Mutations in a minibinder against a Bacteroidota ECF sigma factor

The target was an RNA polymerase sigma-70 factor of the ECF subfamily, from Bacteroidota.

Target sequence: MSKEEEFVNLIHANQGLIYKITTIYAKEQAEQDDLYQEIVYQTWKSFDHFKKASKPSTWLYRVGMNTAITHLNKTKKQLNTLPFDQITIQFSESNDSEKEERIQMLYAQIRKLNLLDRGIIFLFLEDKSYEEIAEISGISVSNVGTRMSRIRQKLKSEMNPKSVEYGTR

Starting binder: MKKSEKRLSKLLSLLLERLKEFASDDSSESAKALKIVFKKFMEERFEKNKKGFSKEYIKKIIKR

Structure prediction before any mutation:
């Protein structure tokens, strides 16, 4: 099997992972498609250096996330690129005005996460251990823990502190 | 018909509820519940868009 065939098979088998990365970092379908192409290209360029010392998924996460962050920084797009923003437009047909306001406040808080912290919460949701997140992100395990704690507090400040205040008026 | 978009919207609503629970309850149970819904949400989004990712498409990308 040629190197090209081996690579194409590997990417095809892992398309779901690559697609997920594009949705975390790009809001519009056209941007997601551009990012997919860039990730595939960058993983191809690094394929000779992939000695299978790590799992293919770990390598793909690392190259994919670094590629996405670099791409967004080059285009100077500080987009609110979590999937929630795309779905909020579709979900705006809801008639529950208080629920809709909370959803918009949550998205606003998530949009304030820097590109690294978005990646960290994404990897956590993908069931990666803090050790794996550290390896993928290039930061210490201690720093992963600190950042996860901050992400959690930001989410809490948006959503549930009010339930402790004996309701709203 | 936009059945997949309607299901995706419902999954988003559920995801936000699980995220709310995760934010207020530092337990393995709330984290697990959130991860389950997140997985379903991402799978539904991928299924909607998978048509553009053929091996031929991948081959075209690497020939640049």
């Amino acid at each position: 099997m040629s190197k090209e065939e081996e690579f194409v098979n590997l990417i095809h088998a892992n398309q779901g992972l690559i697609y997920k990365i594009t949705t975390i970092y790009a809001k519009e379908q056209a941007e997601q498609d551009d990012l997919y192409q860039e990730i595939v290209y960058q993983t191809w360029k690094s394929f000779d250096h992939f000695k299978k010392a790590s799992k293919p998924s770990t390598w793909l996460y690392r190259v994919g996330m670094n590629t996405a962050i670099t791409h967004l920084n080059k285009t100077k797009k500080q987009l609110n690129t979590l999937p929630f923003d795309q779905i909020t437009i579709q979900f705006s047909e809801s008639n529950d005005s208080e629920k809709e306001e909370r959803i918009q406040m949550l998205y606003a808080q998530i949009r304030k996460l820097n590109l690294l912290d978005r990646g960290i919460i994404f990897l956590f949701l993908e069931d990666k251990s803090y050790e794996e997140i550290a390896e993928i992100s290039g930061i210490s395990v201690s720093n992963v823990g600190t950042r996860m704690s901050r992400i959690r507090q930001k989410l809490k400040s948006e959503m549930n502190p009010k339930s402790v205040e004996y309701g709203t008026r | 018909m936009k059945k997949s978009e309607k299901r995706l919207s419902k999954l988003l609503s559920l995801l936000l509820e699980r995220l709310k629970e995760f934010a207020s309850d530092d337990s393995s149970e709330s984290a697990k519940a959130l991860k389950i819904v997140f997985k379903k949400f991402m799978e539904e989004r991928f299924e909607k868009n998978k048509k553009g990712f053929s091996k031929e498409y991948i081959k075209k990308i690497i020939k640049r």

All structures and binding outcomes described here were predicted by computer rather than measured.

1. L34A/K55Q/I58G was computed to be neutral relative to the starting design. In the binder's third helix, Ile58 had rested against target Val8, Ile11 and His12, whereas glycine only grazed Val8. Binder Gln55 kept the hydrogen bond to target Asn9 but lost His12, and Ala34 in the second helix hardly reached target Leu125. The contacts did not explain why this lost packing cost so little. The starting design remained the current lead.

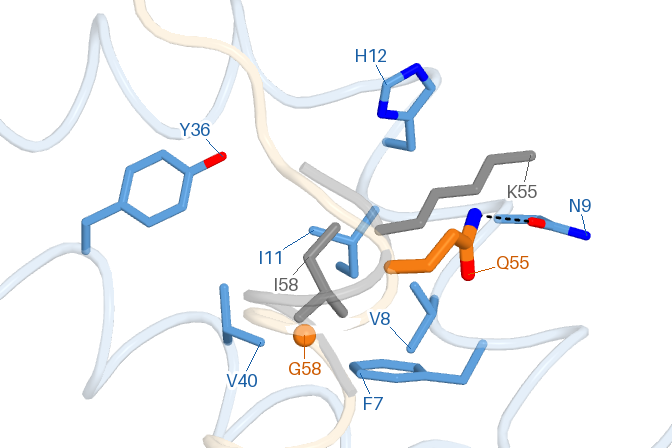
K55Q and I58G beside target Val8, Asn9, Ile11 and His12, with old side chains in gray, new ones in orange and target residues in blue. Each close-up shows one of several predicted models, with close polar atoms joined by dashes; the text goes by what most predictions agree on, which may be fewer bonds.

2. S9A also came out neutral. Neither serine nor alanine at this position in the binder's first helix made a lasting contact with the target, so there was probably little to gain or lose.

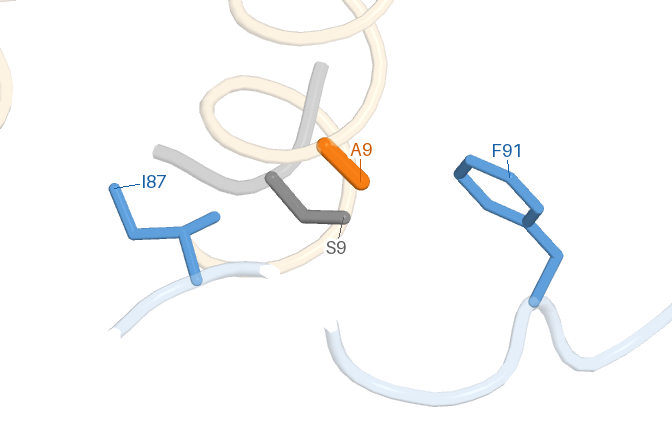
S9A, shown with target Ile87 and Phe91.

3. K20H/E21R/I58D left the prediction essentially unchanged. Binder Asp58 gave up target Ile11 and His12 but hydrogen-bonded to Tyr36, which may have offset placing a carboxylate beside nonpolar residues. In the binder's first helix, His20 retained target Met159 and lost Asn160, while position 21 stayed out of the interface.

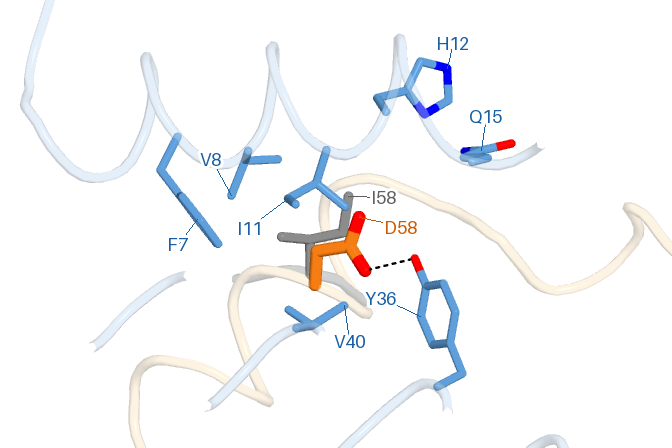
I58D among target Val8, Ile11, His12 and Tyr36.

4. For E5L/L15M/I58V, the computed effect was neutral. Binder Val58 lay against target Phe7, Val8 and Ile11, preserving a hydrophobic contact with a shorter branched side chain. Binder positions 5 and 15 had no consistent partner before or after.

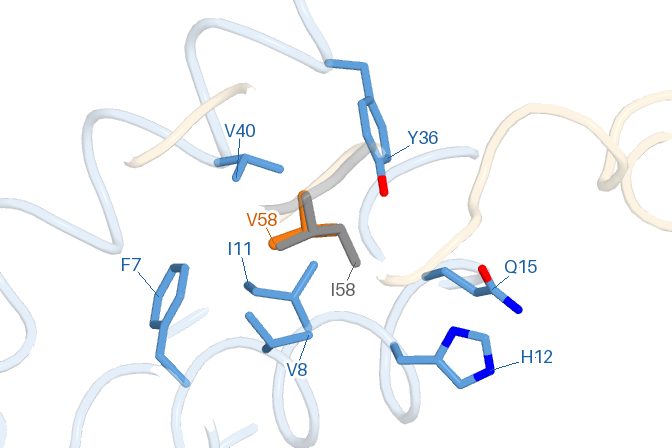
I58V with target Phe7, Val8, Ile11 and His12.

5. E5N/A23Y/F38R was computed to be strongly unfavorable. The model could not place this mutant reliably, leaving only the old contacts to interpret. Binder Ala23 had sat against target Leu155 and Lys156, where tyrosine may not fit. Binder Phe38 had covered target Phe122, Leu125 and Glu126, a partly hydrophobic patch that may suit arginine poorly. Either seemed a likelier cause than E5N, whose site had no regular partner, but none was tested alone.

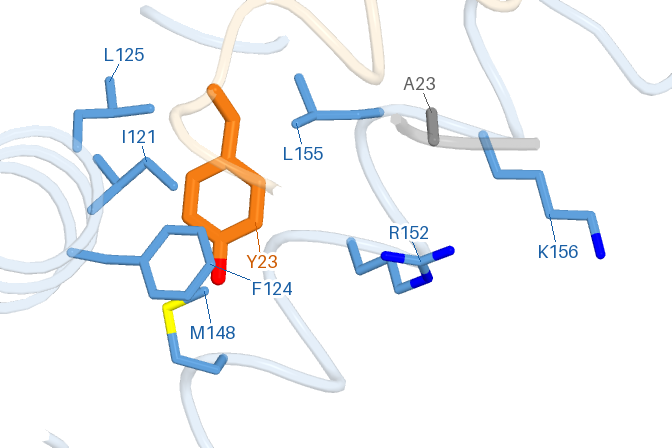
A23Y overlaid on the earlier design's pose, near target Arg152, Leu155 and Lys156.

6. The prediction for L19N/S27V/F53Y was strongly unfavorable, and the binder shifted on the target. Replacing binder Leu19 with polar asparagine removed hydrophobic packing on target Leu155. In the loop before the binder's third helix, Tyr53 hydrogen-bonded to target Asp33 and kept Tyr36, but lost the phenylalanine's contacts with Gln15 and Tyr19. Binder Leu16 also left target Leu106, and the Phe22 backbone lost its hydrogen bond to target Arg152. Since binder position 27 stayed clear of the target, L19N and F53Y were the likelier causes.

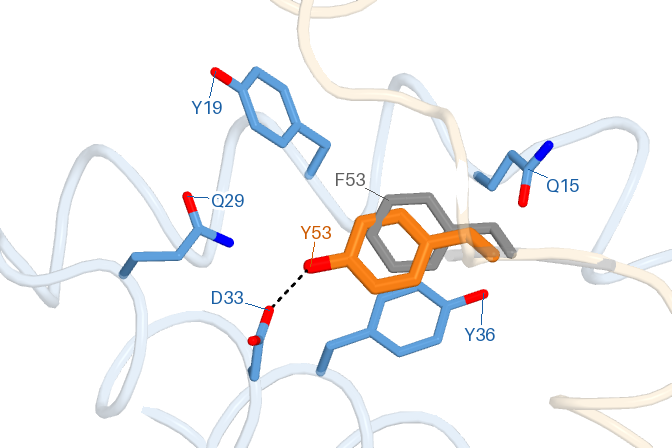
F53Y with target Gln15, Tyr19, Asp33 and Tyr36.

7. F38W was computed to be favorable and became the current lead. In the binder's second helix, tryptophan preserved the packing on target Phe122 and Leu125 and added a hydrogen bond to Glu126. An indole offers both a broad nonpolar face and an NH donor, which plausibly suited a hydrophobic patch edged by a carboxylate. Binder Phe41 also gained target Leu106, although some contacts faded, including the hydrogen bond from binder Asn49 to target Tyr19.

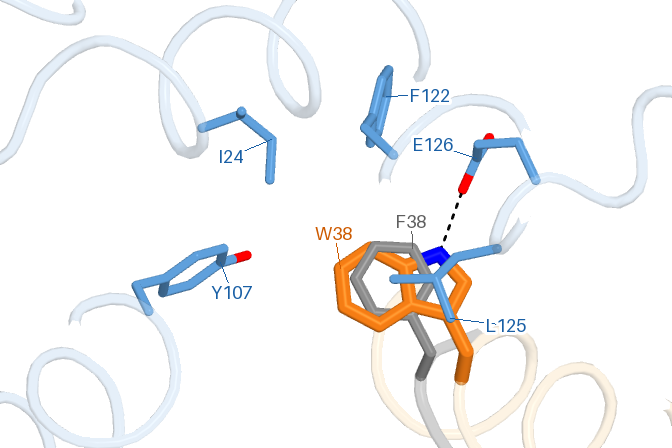
F38W beside target Phe122, Leu125 and Glu126.

8. Against the new lead, W38M was computed to be unfavorable. Methionine held on to target Leu125 but lost Phe122 and the hydrogen bond to Glu126. This single mutation suggested that a flexible hydrophobic chain could not replace the ring and its donor, and binder Trp38 was retained.

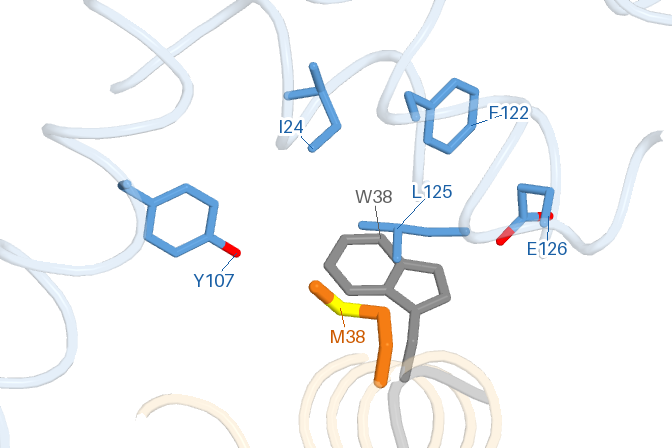
W38M beside target Phe122, Leu125 and Glu126.

9. S9I made no appreciable difference to the prediction. In the current lead, binder Ser9 hydrogen-bonded to target Arg102; isoleucine instead leaned on Lys99 and Arg102. Binder Leu8 gained target Lys99, while binder Asp26 lost its salt bridge to target Arg152, so gains and losses may have cancelled.

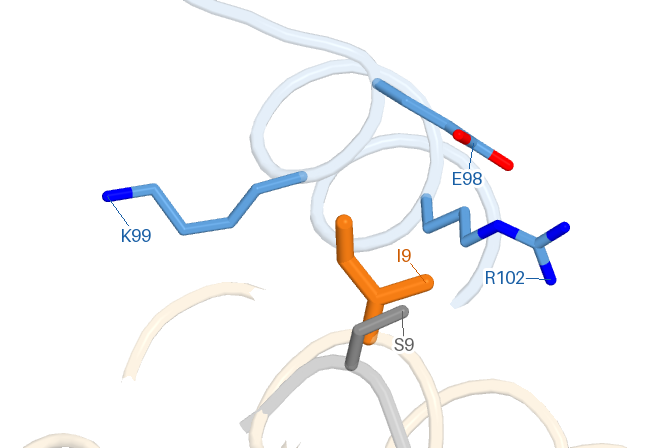
S9I near target Glu98, Lys99 and Arg102.

10. S13D/M42Y/K63R was computed to be neutral. Binder Met42 had touched target Lys20, and tyrosine extended this to Tyr19 and Tyr107, with hydrogen bonds to Thr23 and Tyr107. Binder Asp13 replaced a hydrogen bond to target Arg102 with a salt bridge, and binder Arg63 paired with target Glu4. Why the richer interface brought no predicted benefit was unclear, and the mutations were not kept.

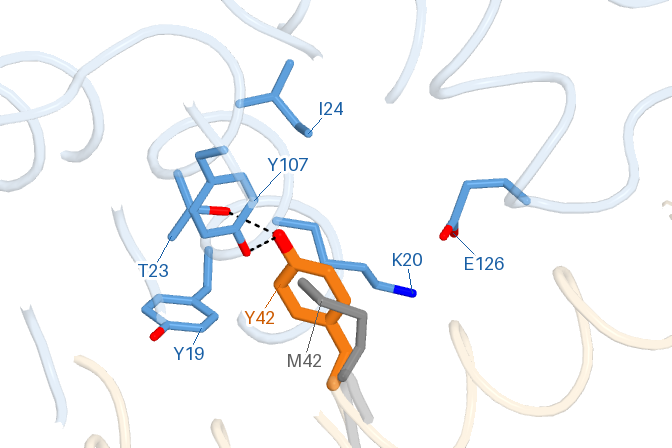
M42Y among target Tyr19, Lys20, Thr23 and Tyr107.

11. With E5D/W38Y/K48Q, the computed outcome was again neutral. Binder Tyr38 lost target Phe122 but still met Leu125 and hydrogen-bonded to Glu126, consistent with this site preferring an aromatic donor. The other mutations could have compensated, however: binder Gln48 gained a hydrogen bond to target Lys99, and binder Asp5 kept the salt bridge to that lysine, albeit near the like charge of target Asp96.

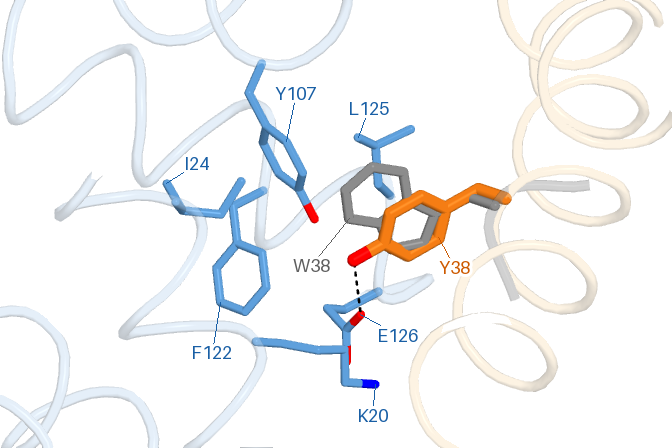
W38Y with target Phe122, Leu125 and Glu126.

12. L12R/F22L/F46I was unfavorable in the model. Binder Leu12 had spanned target Arg102, Ile103 and Leu106, whereas arginine kept only Ile103, perhaps repelled by Arg102. Binder Leu22 merely brushed target Phe124 and Arg152, and the backbone hydrogen bonds from binder residues 22 and 25 to Arg152 disappeared. Binder Ile46 retained target Tyr19 and added Gly16 and Lys20. The losses thus pointed toward the two first-helix mutations, without separating them.

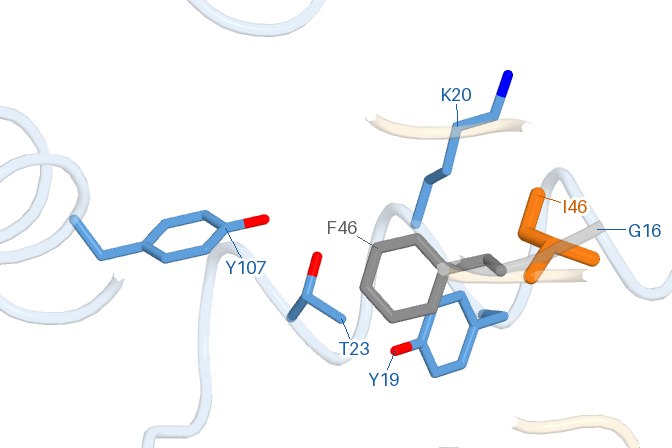
F46I next to target Gly16, Tyr19 and Lys20.

13. K39E was computed to be neutral. Neither side chain at this site in the binder's second helix engaged the target, which probably explained why the charge reversal was tolerated. The current lead still carried only F38W.

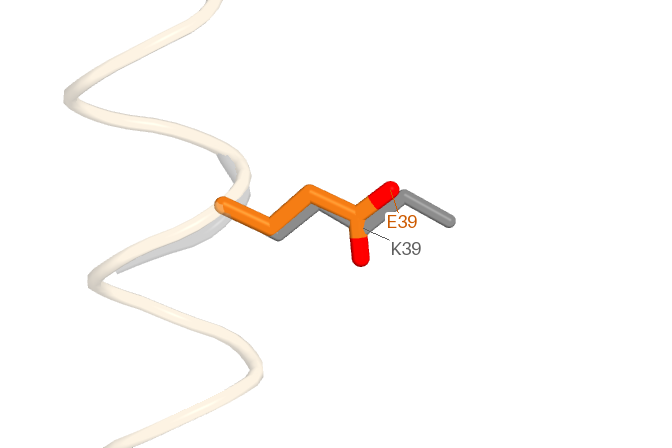
K39E, with no target residue close enough to be drawn.

14. L12A/S24N/K48Q was computed to be favorable, and all three mutations joined F38W in the current lead. Binder Ala12 kept target Arg102 and Ile103 but released Leu106. Binder Asn24 only skimmed target Lys156 and Asn160, and Gln48 had no lasting partner. The new packing arose elsewhere: binder Leu16 reached target Met105, Trp38 reached target Ile24, and Phe41 reached target Tyr107. A smaller residue at position 12 may have let the helices settle, but no mutant isolated that effect.

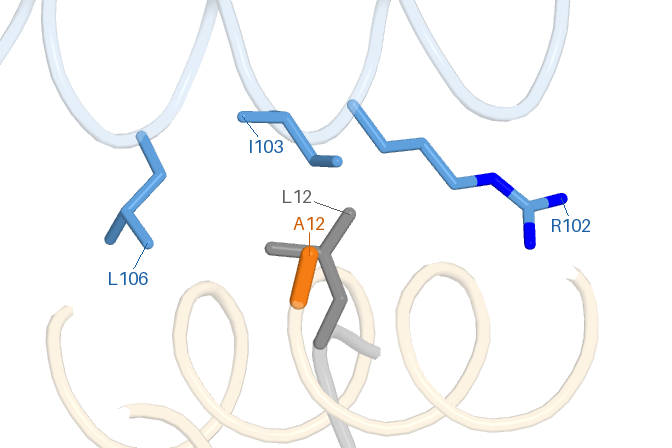
L12A beside target Arg102, Ile103 and Leu106.

15. The computed effect of L16K on this lead was neutral. Binder Leu16 had nestled against target Met105 and Leu106, while lysine made only glancing contact with Leu106 and Met159. Binder Ser13 lost its hydrogen bond to target Arg102, but binder Asn24 gained one to target Asn160, possibly in partial compensation. Leucine stayed.

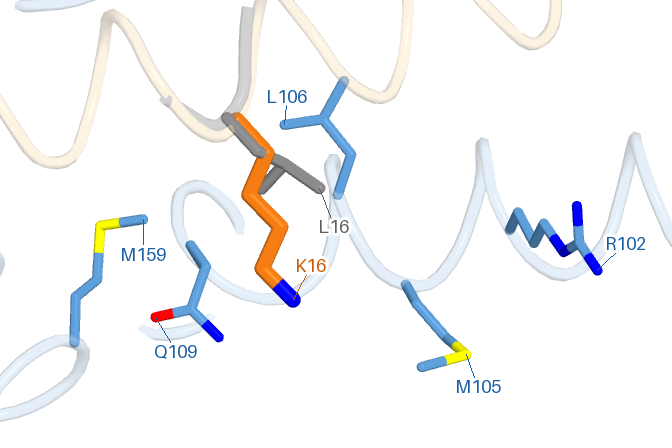
L16K near target Met105, Leu106 and Met159.

16. F22W was predicted to be neutral and was not adopted. Tryptophan preserved the packing on target Phe124 and Arg152 and the backbone hydrogen bond to Arg152, and also reached Ile121 and Met148. That gain may have been offset as binder Ala31 left target Phe124 and binder Arg45 lost a hydrogen bond to target Tyr107.

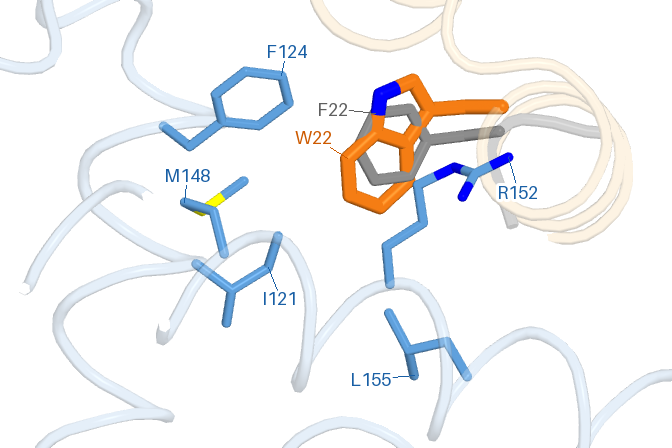
F22W among target Ile121, Phe124, Met148 and Arg152.

The best design overall was mutant 14, carrying L12A/S24N/F38W/K48Q, which was computed to be far more favorable than the start.

Final binder: MKKSEKRLSKLASLLLERLKEFANDDSSESAKALKIVWKKFMEERFEQNKKGFSKEYIKKIIKR

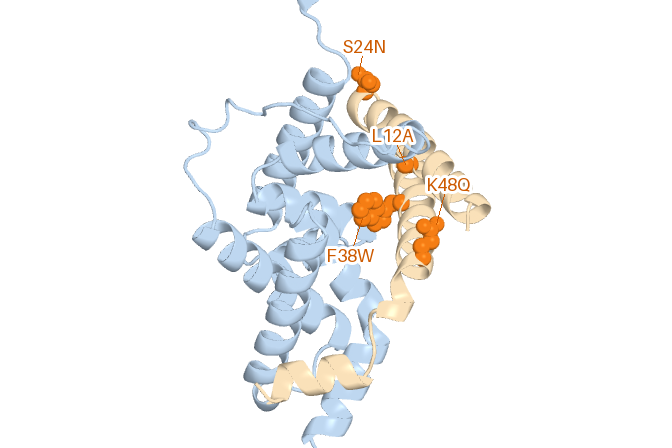
The final complex, with the target in pale blue, the binder in pale orange and side chains that differ from the start as orange spheres.

The predictions most clearly favored an aromatic hydrogen-bond donor at binder position 38, facing target Phe122, Leu125 and Glu126. Tryptophan outperformed phenylalanine and methionine, and tyrosine matched it within a triple mutant. In the first helix, the favored designs had hydrophobic Leu19 and small Ala23 against target Leu155, and an aromatic residue at 22 against target Phe124 and Arg152. Alanine at 12 was favored together with Asn24 and Gln48.

The rest of the modelled interface included salt bridges from binder Asp26 and Lys35 to target Arg152 and Asp127, respectively, and binder Phe46 and Phe53 around target Tyr19. Binder Tyr57, Ile61 and Ile62, which were never varied, covered the region of target Tyr36, Val40 and Trp44. Binder positions 9, 16, 39 and 58 tolerated the substitutions tried, and extra contacts alone did not ensure better predicted binding.

The predictions argued against W38M directly. They also disfavored mutants containing A23Y, F38R, L19N, F53Y, L12R or F22L, although each of these was seen only alongside other mutations.